# Mutating a minibinder against a phage tail tube assembly chaperone

The target is a phage tail tube assembly chaperone from Pediococcus acidilactici.

Target sequence: MQMKIKSLGMKKAVKVKENIHNQNLIMETQLALLKMQDDTSDEMTMVEEIESQLKLTKQVIDFIKTILKLDDKKVKQIEEDLSFDDLADVVSEIILRFQGATDEDIEKVKEEQKKIAKENQDPLEEKSDSEKSE

Starting binder, the first template: SDEYLIKIVKEAIEILEKVAEKNSSDEELKEAVKELIDAVPDIVEENDAENAALVVEAVIIRFLFAFVRIRRRRRRRR

The predicted pose of the binder on its target:
Amino acid sequence: MQMKIKSLGMKKAVKVKENIHNQNLIMETQLALLKMQDDTSDEMTMVEEIESQLKLTKQVIDFIKTILKLDDKKVKQIEEDLSFDDLADVVSEIILRFQGATDEDIEKVKEEQKKIAKENQDPLEEKSDSEKSE
Amino acid sequence: SDEYLIKIVKEAIEILEKVAEKNSSDEELKEAVKELIDAVPDIVEENDAENAALVVEAVIIRFLFAFVRIRRRRRRRR
């Protein structure tokens, strides 16, 4: 399939084969995300949390580089320009497109995610008071 | 298709419930998890089965990335 991730500033689409290698890369990345949450607890120190996040960030960037066949220059741009939340959006899009999502499907997904975030002001942020208005 | 959506939703809820269980002392994280679980029926109702599964997958991935950030916000409030 052809894949172009606009948020990475890609100028050309790349061919991503639907082969076992790429399927394994995706599954390994999903597993790493699940292991991070499985290993995280209230007893984890701040140092351990930071180390765990750095490890995941490196693994995610390696995933993006490998599956999209990016050169080191593009990887450096990603490391300089994208936040961790931006990486989450890139990973989601790659996985969904590999599963057959079209441009239309991706737009619908982004709309639904915005709707969820709007209701919660960031699904992970505590709701503020200020509902008083006319 | 409906069977696939049911599988994806079930797996997503299991992940979210595990996070809440492992962090049982964090009431705001548990509330955030509950809010995501409560959003799932709306996602399923407003989308066809294929797109609903994609949305649920994307929501879970974003949640897993943001998990550490939520805990740091909570610590600062204490």
């Amino acid at each position: 399939m052809q894949m172009k991730i606009k948020s990475l500033g890609m100028k050309k689409a790349v061919k991503v084969k639907e082969n076992i290698h790429n399927q394994n890369l995706i599954m390994e990345t999903q597993l790493a995300l699940l292991k991070m949450q499985d290993d995280t607890s209230d007893e984890m120190t701040m140092v351990e949390e930071i180390e765990s996040q750095l490890k995941l960030t490196k693994q995610v960037i390696d995933f993006i580089k490998t599956i999209l066949k990016l050169d080191d220059k593009k990887v450096k741009q990603i490391e300089e320009d994208l936040s961790f939340d931006d990486l989450a959006d890139v990973v989601s899009e790659i996985i969904l497109r590999f599963q057959g999502a079209t441009d239309e499907d991706i737009e619908k997904v982004k709309e639904e995610q915005k709707k969820i975030a709007k209701e919660n002001q960031d699904p992970l942020e505590e709701k503020s008071d200020s509902e008083k208005s006319e | 298709s409906d069977e696939y959506l049911i599988k994806i939703v079930k797996e997503a809820i299991e992940i979210l419930e595990k996070v809440a269980e492992k962090n049982s002392s964090d009431e705001e994280l548990k509330e955030a998890v509950k809010e995501l679980i409560d959003a799932v029926p709306d996602i399923v109702e407003e989308n066809d089965a294929e797109n609903a599964a994609l949305v649920v997958e994307a929501v879970i991935i974003r949640f897993l990335f943001a998990f550490v950030r939520i805990r740091r916000r909570r610590r600062r409030r204490r």

All structures and binding outcomes here are predictions, with no measurements behind them.

## Candidate 1

The binder mutations are glutamate 28 to isoleucine, phenylalanine 65 to valine, isoleucine 70 to lysine and arginine 73 to valine. Predicted binding is much weaker, and no reliable complex emerges. In the template, Phe65 fills a hydrophobic pocket of target Leu33, Val60, Phe84, Leu87, Ala88 and Val91. Valine probably underfills it, although the other mutations may contribute.

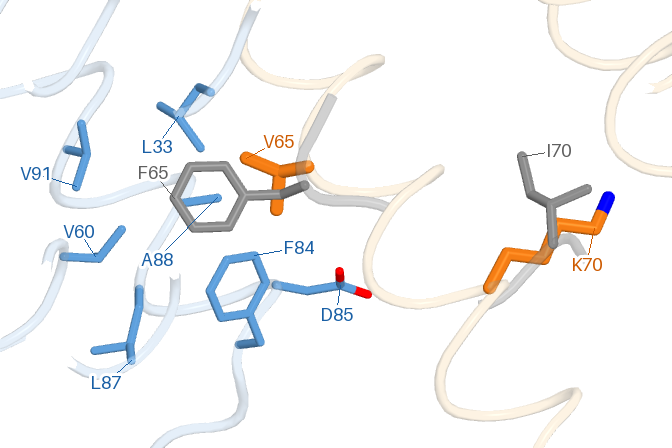
Phenylalanine 65 to valine and isoleucine 70 to lysine (old side chains gray, new orange), with target Leu33, Phe84 and Val91 in blue. These views use one predicted model apiece and draw its polar contacts as dashes; the discussion ignores those that don't recur across predictions.

## Candidate 2

Changing asparagine 47 to phenylalanine, leucine 64 to proline and arginine 69 to glutamine is strongly disfavored by the calculation, which cannot place the binder reliably. Template Leu64 rests against target Leu33, Leu34 and Gln37. Proline, lacking a backbone amide hydrogen, could distort the binder's third helix there, but its effect is not isolated.

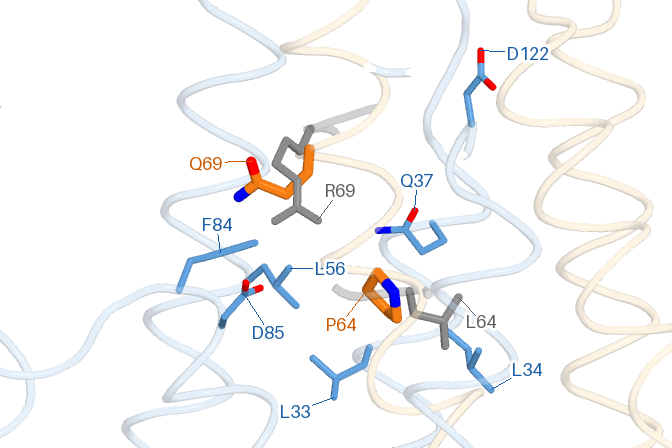
Leucine 64 to proline and arginine 69 to glutamine, with target Leu33, Leu34 and Asp85.

## Candidate 3

With arginine 69 to lysine alone, predicted affinity falls sharply and the binding geometry becomes uncertain. Template Arg69 forms a salt bridge with target Asp85. Lysine keeps the positive charge, so this contact does not readily explain the loss.

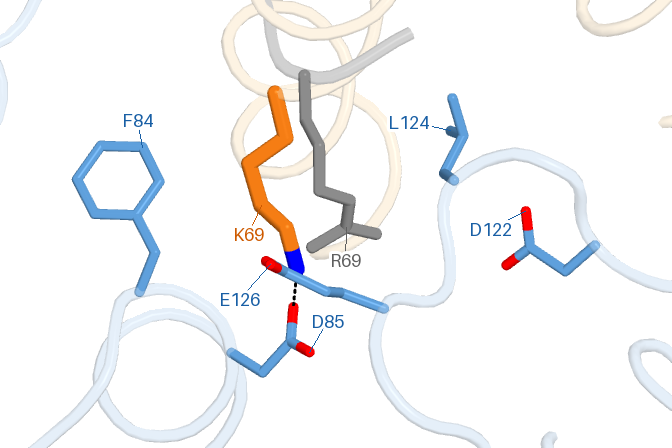
Arginine 69 to lysine, with target Phe84 and Asp85.

## Candidate 4

Alanine 58 to phenylalanine, arginine 71 to methionine and arginine 73 to isoleucine weaken the modelled interaction, leaving no dependable structure. Template Ala58 lies close to target Ser92, Leu96, Val109 and Gln113, where a ring may not fit. Methionine also cannot reproduce the salt bridges from binder Arg71 to target Asp42 and Glu49.

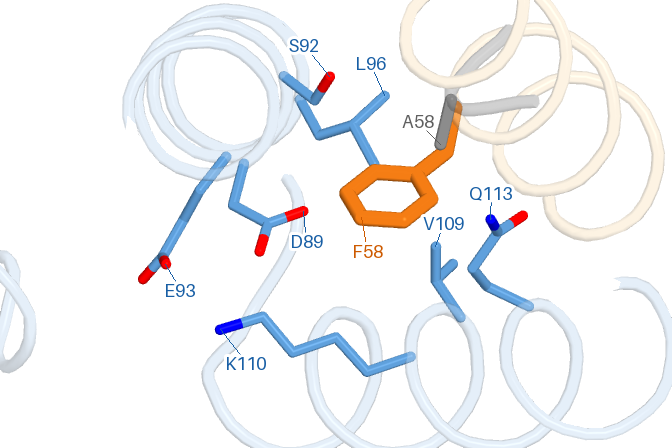
Alanine 58 to phenylalanine, with target Ser92, Leu96, Val109 and Gln113.

## Candidate 5

This candidate combines alanine 32 to tyrosine, asparagine 51 to serine and valine 68 to threonine. Predicted binding is stronger, and it becomes the template. Binder Ser51 and Thr68 keep their predecessors' contacts with target Lys108 and Met36, respectively, while the tyrosine only grazes target Asn120. Some packing disappears elsewhere, so the contacts leave the gain unexplained.

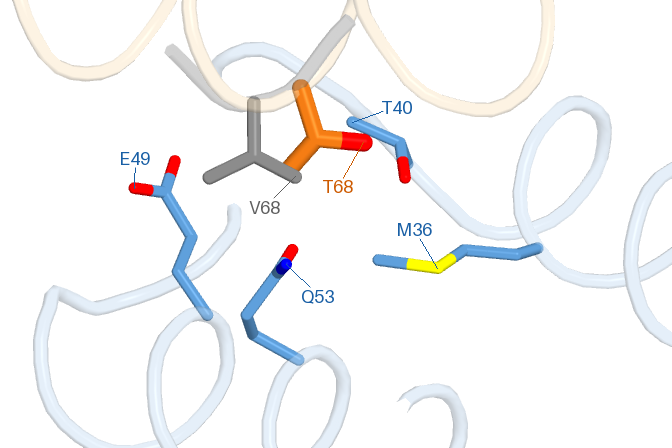
Valine 68 to threonine, with target Met36 and Thr40.

## Candidate 6

After leucine 36 to phenylalanine, isoleucine 61 to methionine and arginine 75 to isoleucine, the modelled interaction gets far weaker. Template Ile61 sits against target Ser92, whereas the other two positions hardly reach the target. Altered packing is a possible cause, but there is no trustworthy complex to inspect.

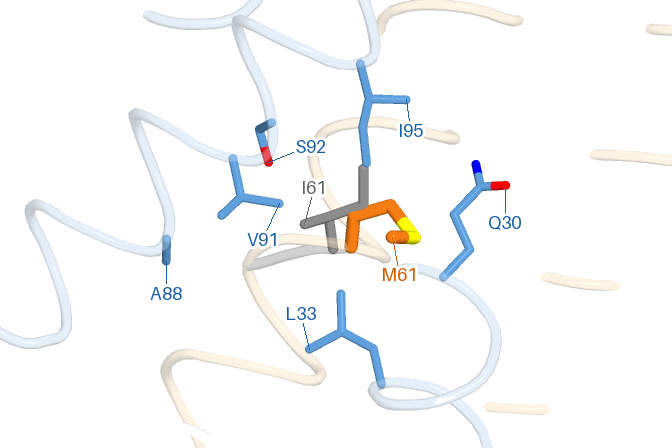
Isoleucine 61 to methionine, with target Ser92 and Ile95.

## Candidate 7

The mutations are lysine 22 to tyrosine, glutamate 35 to arginine and alanine 58 to serine. Predicted affinity falls. Binder Ser58 adds hydrogen bonds to target Ser92 and Gln113, and the arginine reaches the backbone of target Gln121. However, the tyrosine loses lysine's hydrogen bond to the backbone of target Asp38. That loss, or the cost of burying serine's hydroxyl, may outweigh the new bonds.

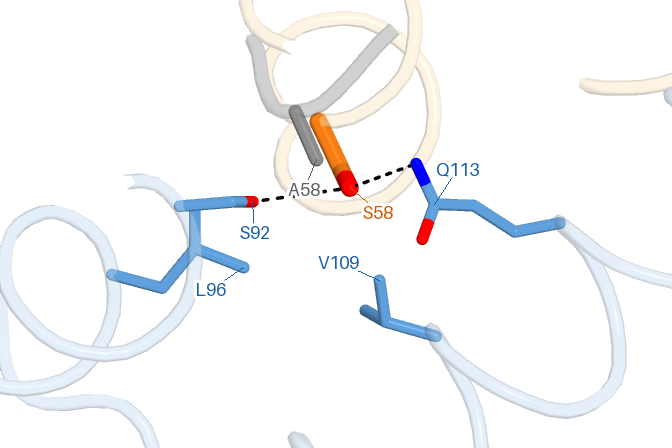
Alanine 58 to serine, with target Ser92 and Gln113.

## Candidate 8

The single mutation alanine 58 to glycine is favored by the calculation and enters the template. The residue's backbone hydrogen bond moves from target Gln113 to Ser92, and binder Tyr32 and Ile43 gain packing against target Ile116 and Glu112, respectively, though other contacts lapse. Glycine usually destabilizes helices, but removing the methyl group may let this one settle closer to the target.

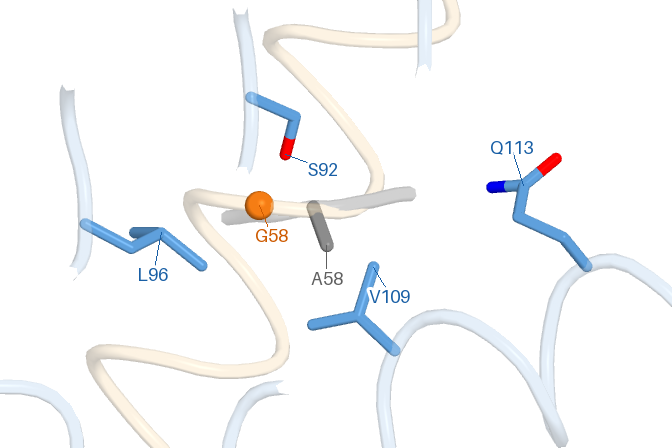
Alanine 58 to glycine, with target Ser92, Leu96 and Gln113.

## Candidate 9

Asparagine 23 to phenylalanine, glutamate 35 to lysine, arginine 62 to leucine and arginine 69 to glutamine are introduced together. Predicted affinity rises, and all four are carried forward.

Binder Phe23 spreads over target Thr40, Ser41 and Asp42, where asparagine met only Ser41. Binder Lys35 removes a like-charge pairing with target Glu119 and hydrogen bonds to that residue's backbone and to target Asn120. Binder Leu62 gives up a salt bridge to target Asp89 but fits against Ala88, Ser92 and Gln113. Binder Gln69 touches target Phe84, as arginine did in the preceding template. Charge relief and packing plausibly help, but no single mutation can be credited.

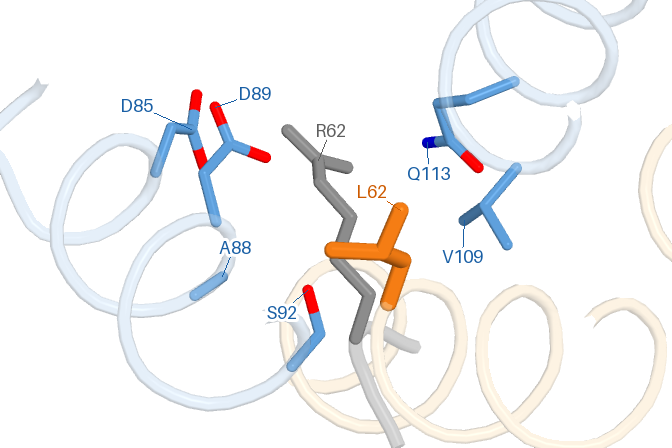
Arginine 62 to leucine, with target Ala88, Asp89, Ser92 and Gln113.

## Candidate 10

With isoleucine 8 to phenylalanine, valine 55 to isoleucine and valine 59 to isoleucine, predicted binding is weaker. Binder Phe8 newly reaches target Gln30 and Leu34, and both new isoleucines touch target Val109. However, binder Lys35 and Leu36 lose their packing against target Ile116, suggesting that the added bulk shifts the helices.

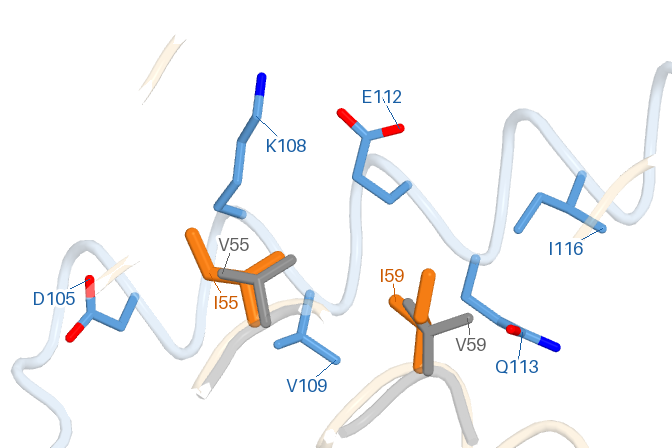
Valines 55 and 59 to isoleucine, with target Lys108, Val109 and Ile116.

## Candidate 11

Lysine 18 to methionine, leucine 62 to alanine and phenylalanine 65 to valine make the modelled interaction much weaker. Methionine forfeits the salt bridge to target Asp38, alanine retains only target Ala88, and valine no longer reaches target Val60 or Phe84. An underfilled pocket is again a likely contributor.

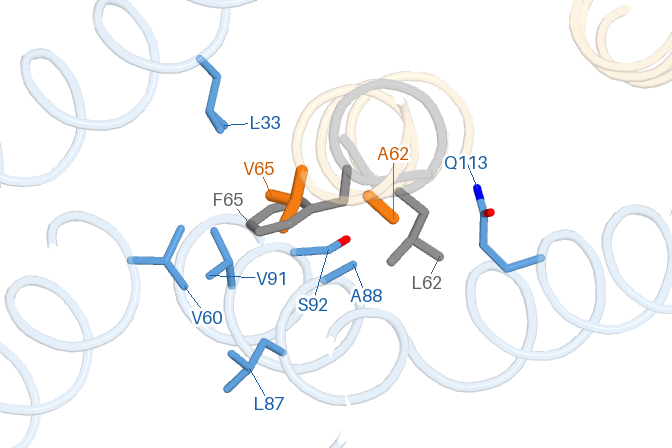
Phenylalanine 65 to valine and leucine 62 to alanine, with target Val60, Ala88 and Ser92.

## Candidate 12

The combination of isoleucine 61 to leucine, leucine 62 to arginine and arginine 75 to leucine is disfavored by the calculation. Binder Arg62 recovers its salt bridge with target Asp89, while binder Leu61 exchanges target Ser92 for Leu33. Binder Leu75 loses arginine's bonds to target Glu49 and the Met44 backbone, which may cost more than the restored bridge returns.

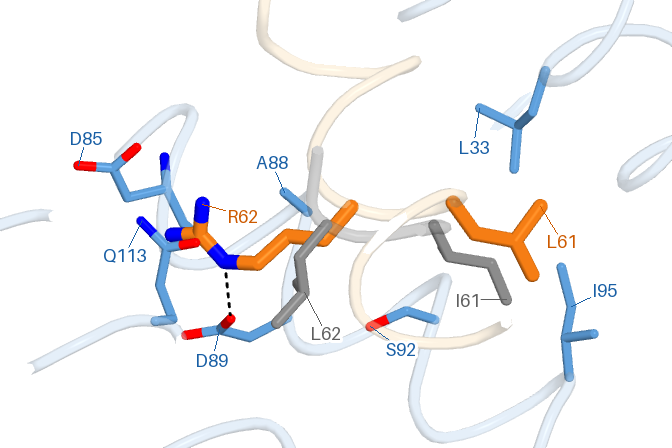
Leucine 62 to arginine and isoleucine 61 to leucine, with target Leu33, Asp89 and Ile95.

## Candidate 13

This candidate carries lysine 18 to arginine, leucine 36 to isoleucine and phenylalanine 65 to threonine. Predicted affinity falls steeply. The isoleucine still meets target Ile116, but the arginine fails to keep the salt bridge with target Asp38. Binder Thr65 loses target Val60 and Val91, and is probably too small and polar for the pocket.

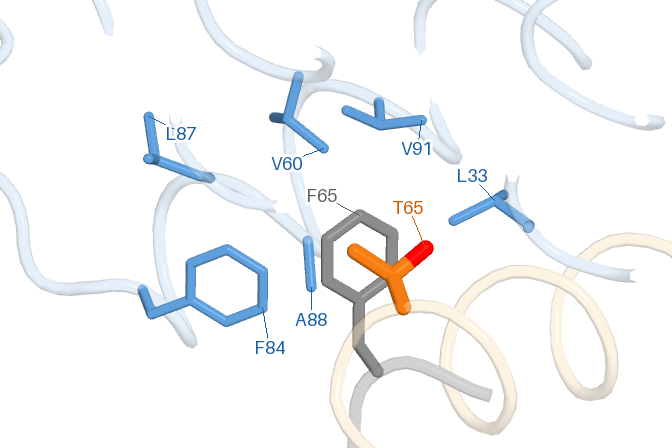
Phenylalanine 65 to threonine, with target Val60, Phe84 and Val91.

## Candidate 14

Mutating lysine 22 to arginine, phenylalanine 23 to isoleucine and valine 55 to phenylalanine leaves predicted binding far weaker, without a credible bound arrangement. Template Lys22 and Phe23 hold the target between Asp38 and Asp42, while template Val55 nestles against target Asp105, Lys108 and Val109. Disturbing the first patch or crowding the second could be responsible.

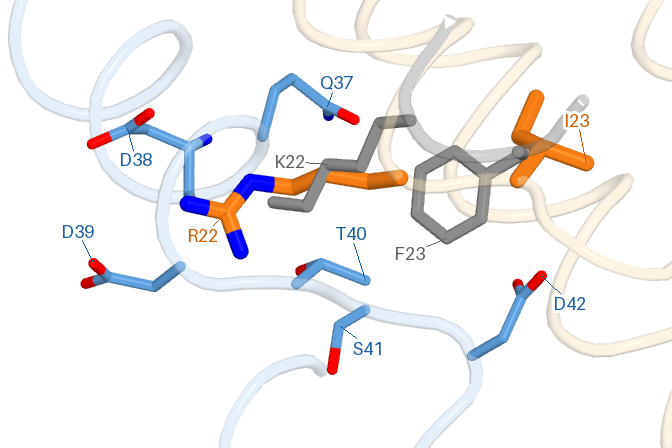
Lysine 22 to arginine and phenylalanine 23 to isoleucine, with target Asp38, Thr40 and Ser41.

## Candidate 15

The mutations are lysine 35 to arginine, glutamate 57 to glutamine and phenylalanine 65 to tyrosine. The calculation strongly disfavors them and leaves the binder's placement unresolved. Tyrosine may force a hydroxyl into the hydrophobic pocket. The other mutations could disturb hydrogen bonds, including those from template Glu57 to target Gln30 and Gln99.

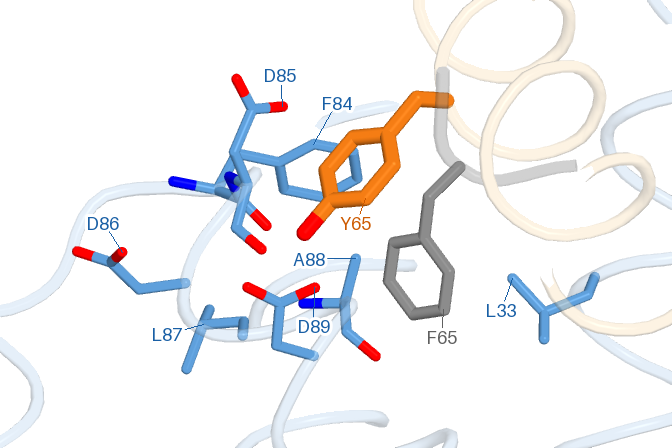
Phenylalanine 65 to tyrosine, overlaid on the template's pose, with target Leu33, Phe84 and Ala88.

## Candidate 16

With valine 55 to isoleucine alone, the modelled interaction gets weaker. The residue keeps its target neighbors Asp105, Lys108 and Val109, yet binder Lys18 loses its salt bridge to target Asp38, and binder Phe67 leaves target Gln37 and Thr40. One extra carbon in a snug site may shift the whole binder.

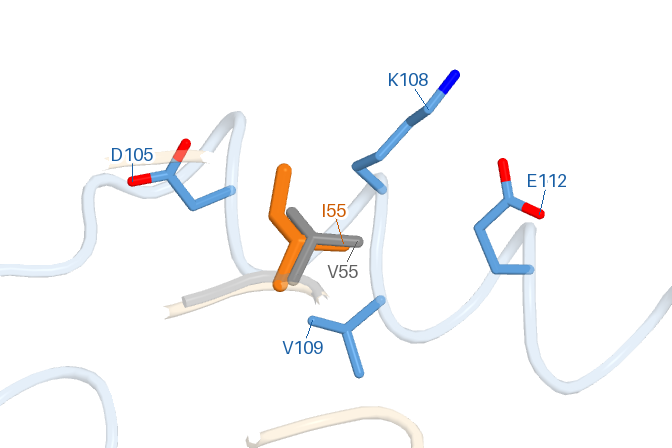
Valine 55 to isoleucine, with target Asp105, Lys108 and Val109.

## Final design and target preferences

Candidate 9 is the best overall, with much stronger predicted binding than the starting binder. It also carries the mutations of candidates 5 and 8.

Final sequence: SDEYLIKIVKEAIEILEKVAEKFSSDEELKEYVKKLIDAVPDIVEENDAESAALVVEGVIILFLFAFTQIRRRRRRRR

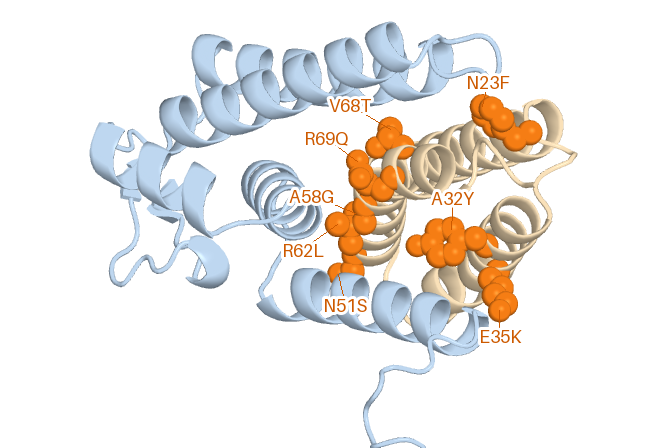
The final complex, with the target pale blue, the binder pale orange and side chains that differ from the start as orange spheres.

The predictions favor a binder whose third helix presents Phe65 to the pocket around target Leu33, Val60, Phe84 and Val91, supported by hydrophobic binder residues Ile61, Leu62 and Leu64. Every candidate with valine, threonine or tyrosine at position 65 fares far worse, although each carries other mutations. Single mutations give the clearest evidence for compact residues earlier in that helix: glycine over alanine at 58, and valine over isoleucine at 55.

Around this core, the favored design pairs binder Lys18, Arg71 and Arg75 with target Asp38, Asp42 and Glu49, respectively, and sets binder Lys35 beside target Glu119. Binder Lys22 and Glu57 supply hydrogen bonds, and binder Phe23 covers the target loop at Thr40 to Asp42, though these contributions are not tested separately. The predictions argue against shrinking the pocket anchor or making it polar, adding bulk at binder positions 55 or 58, placing proline in the third helix, and removing positive charges that face the target's acidic residues.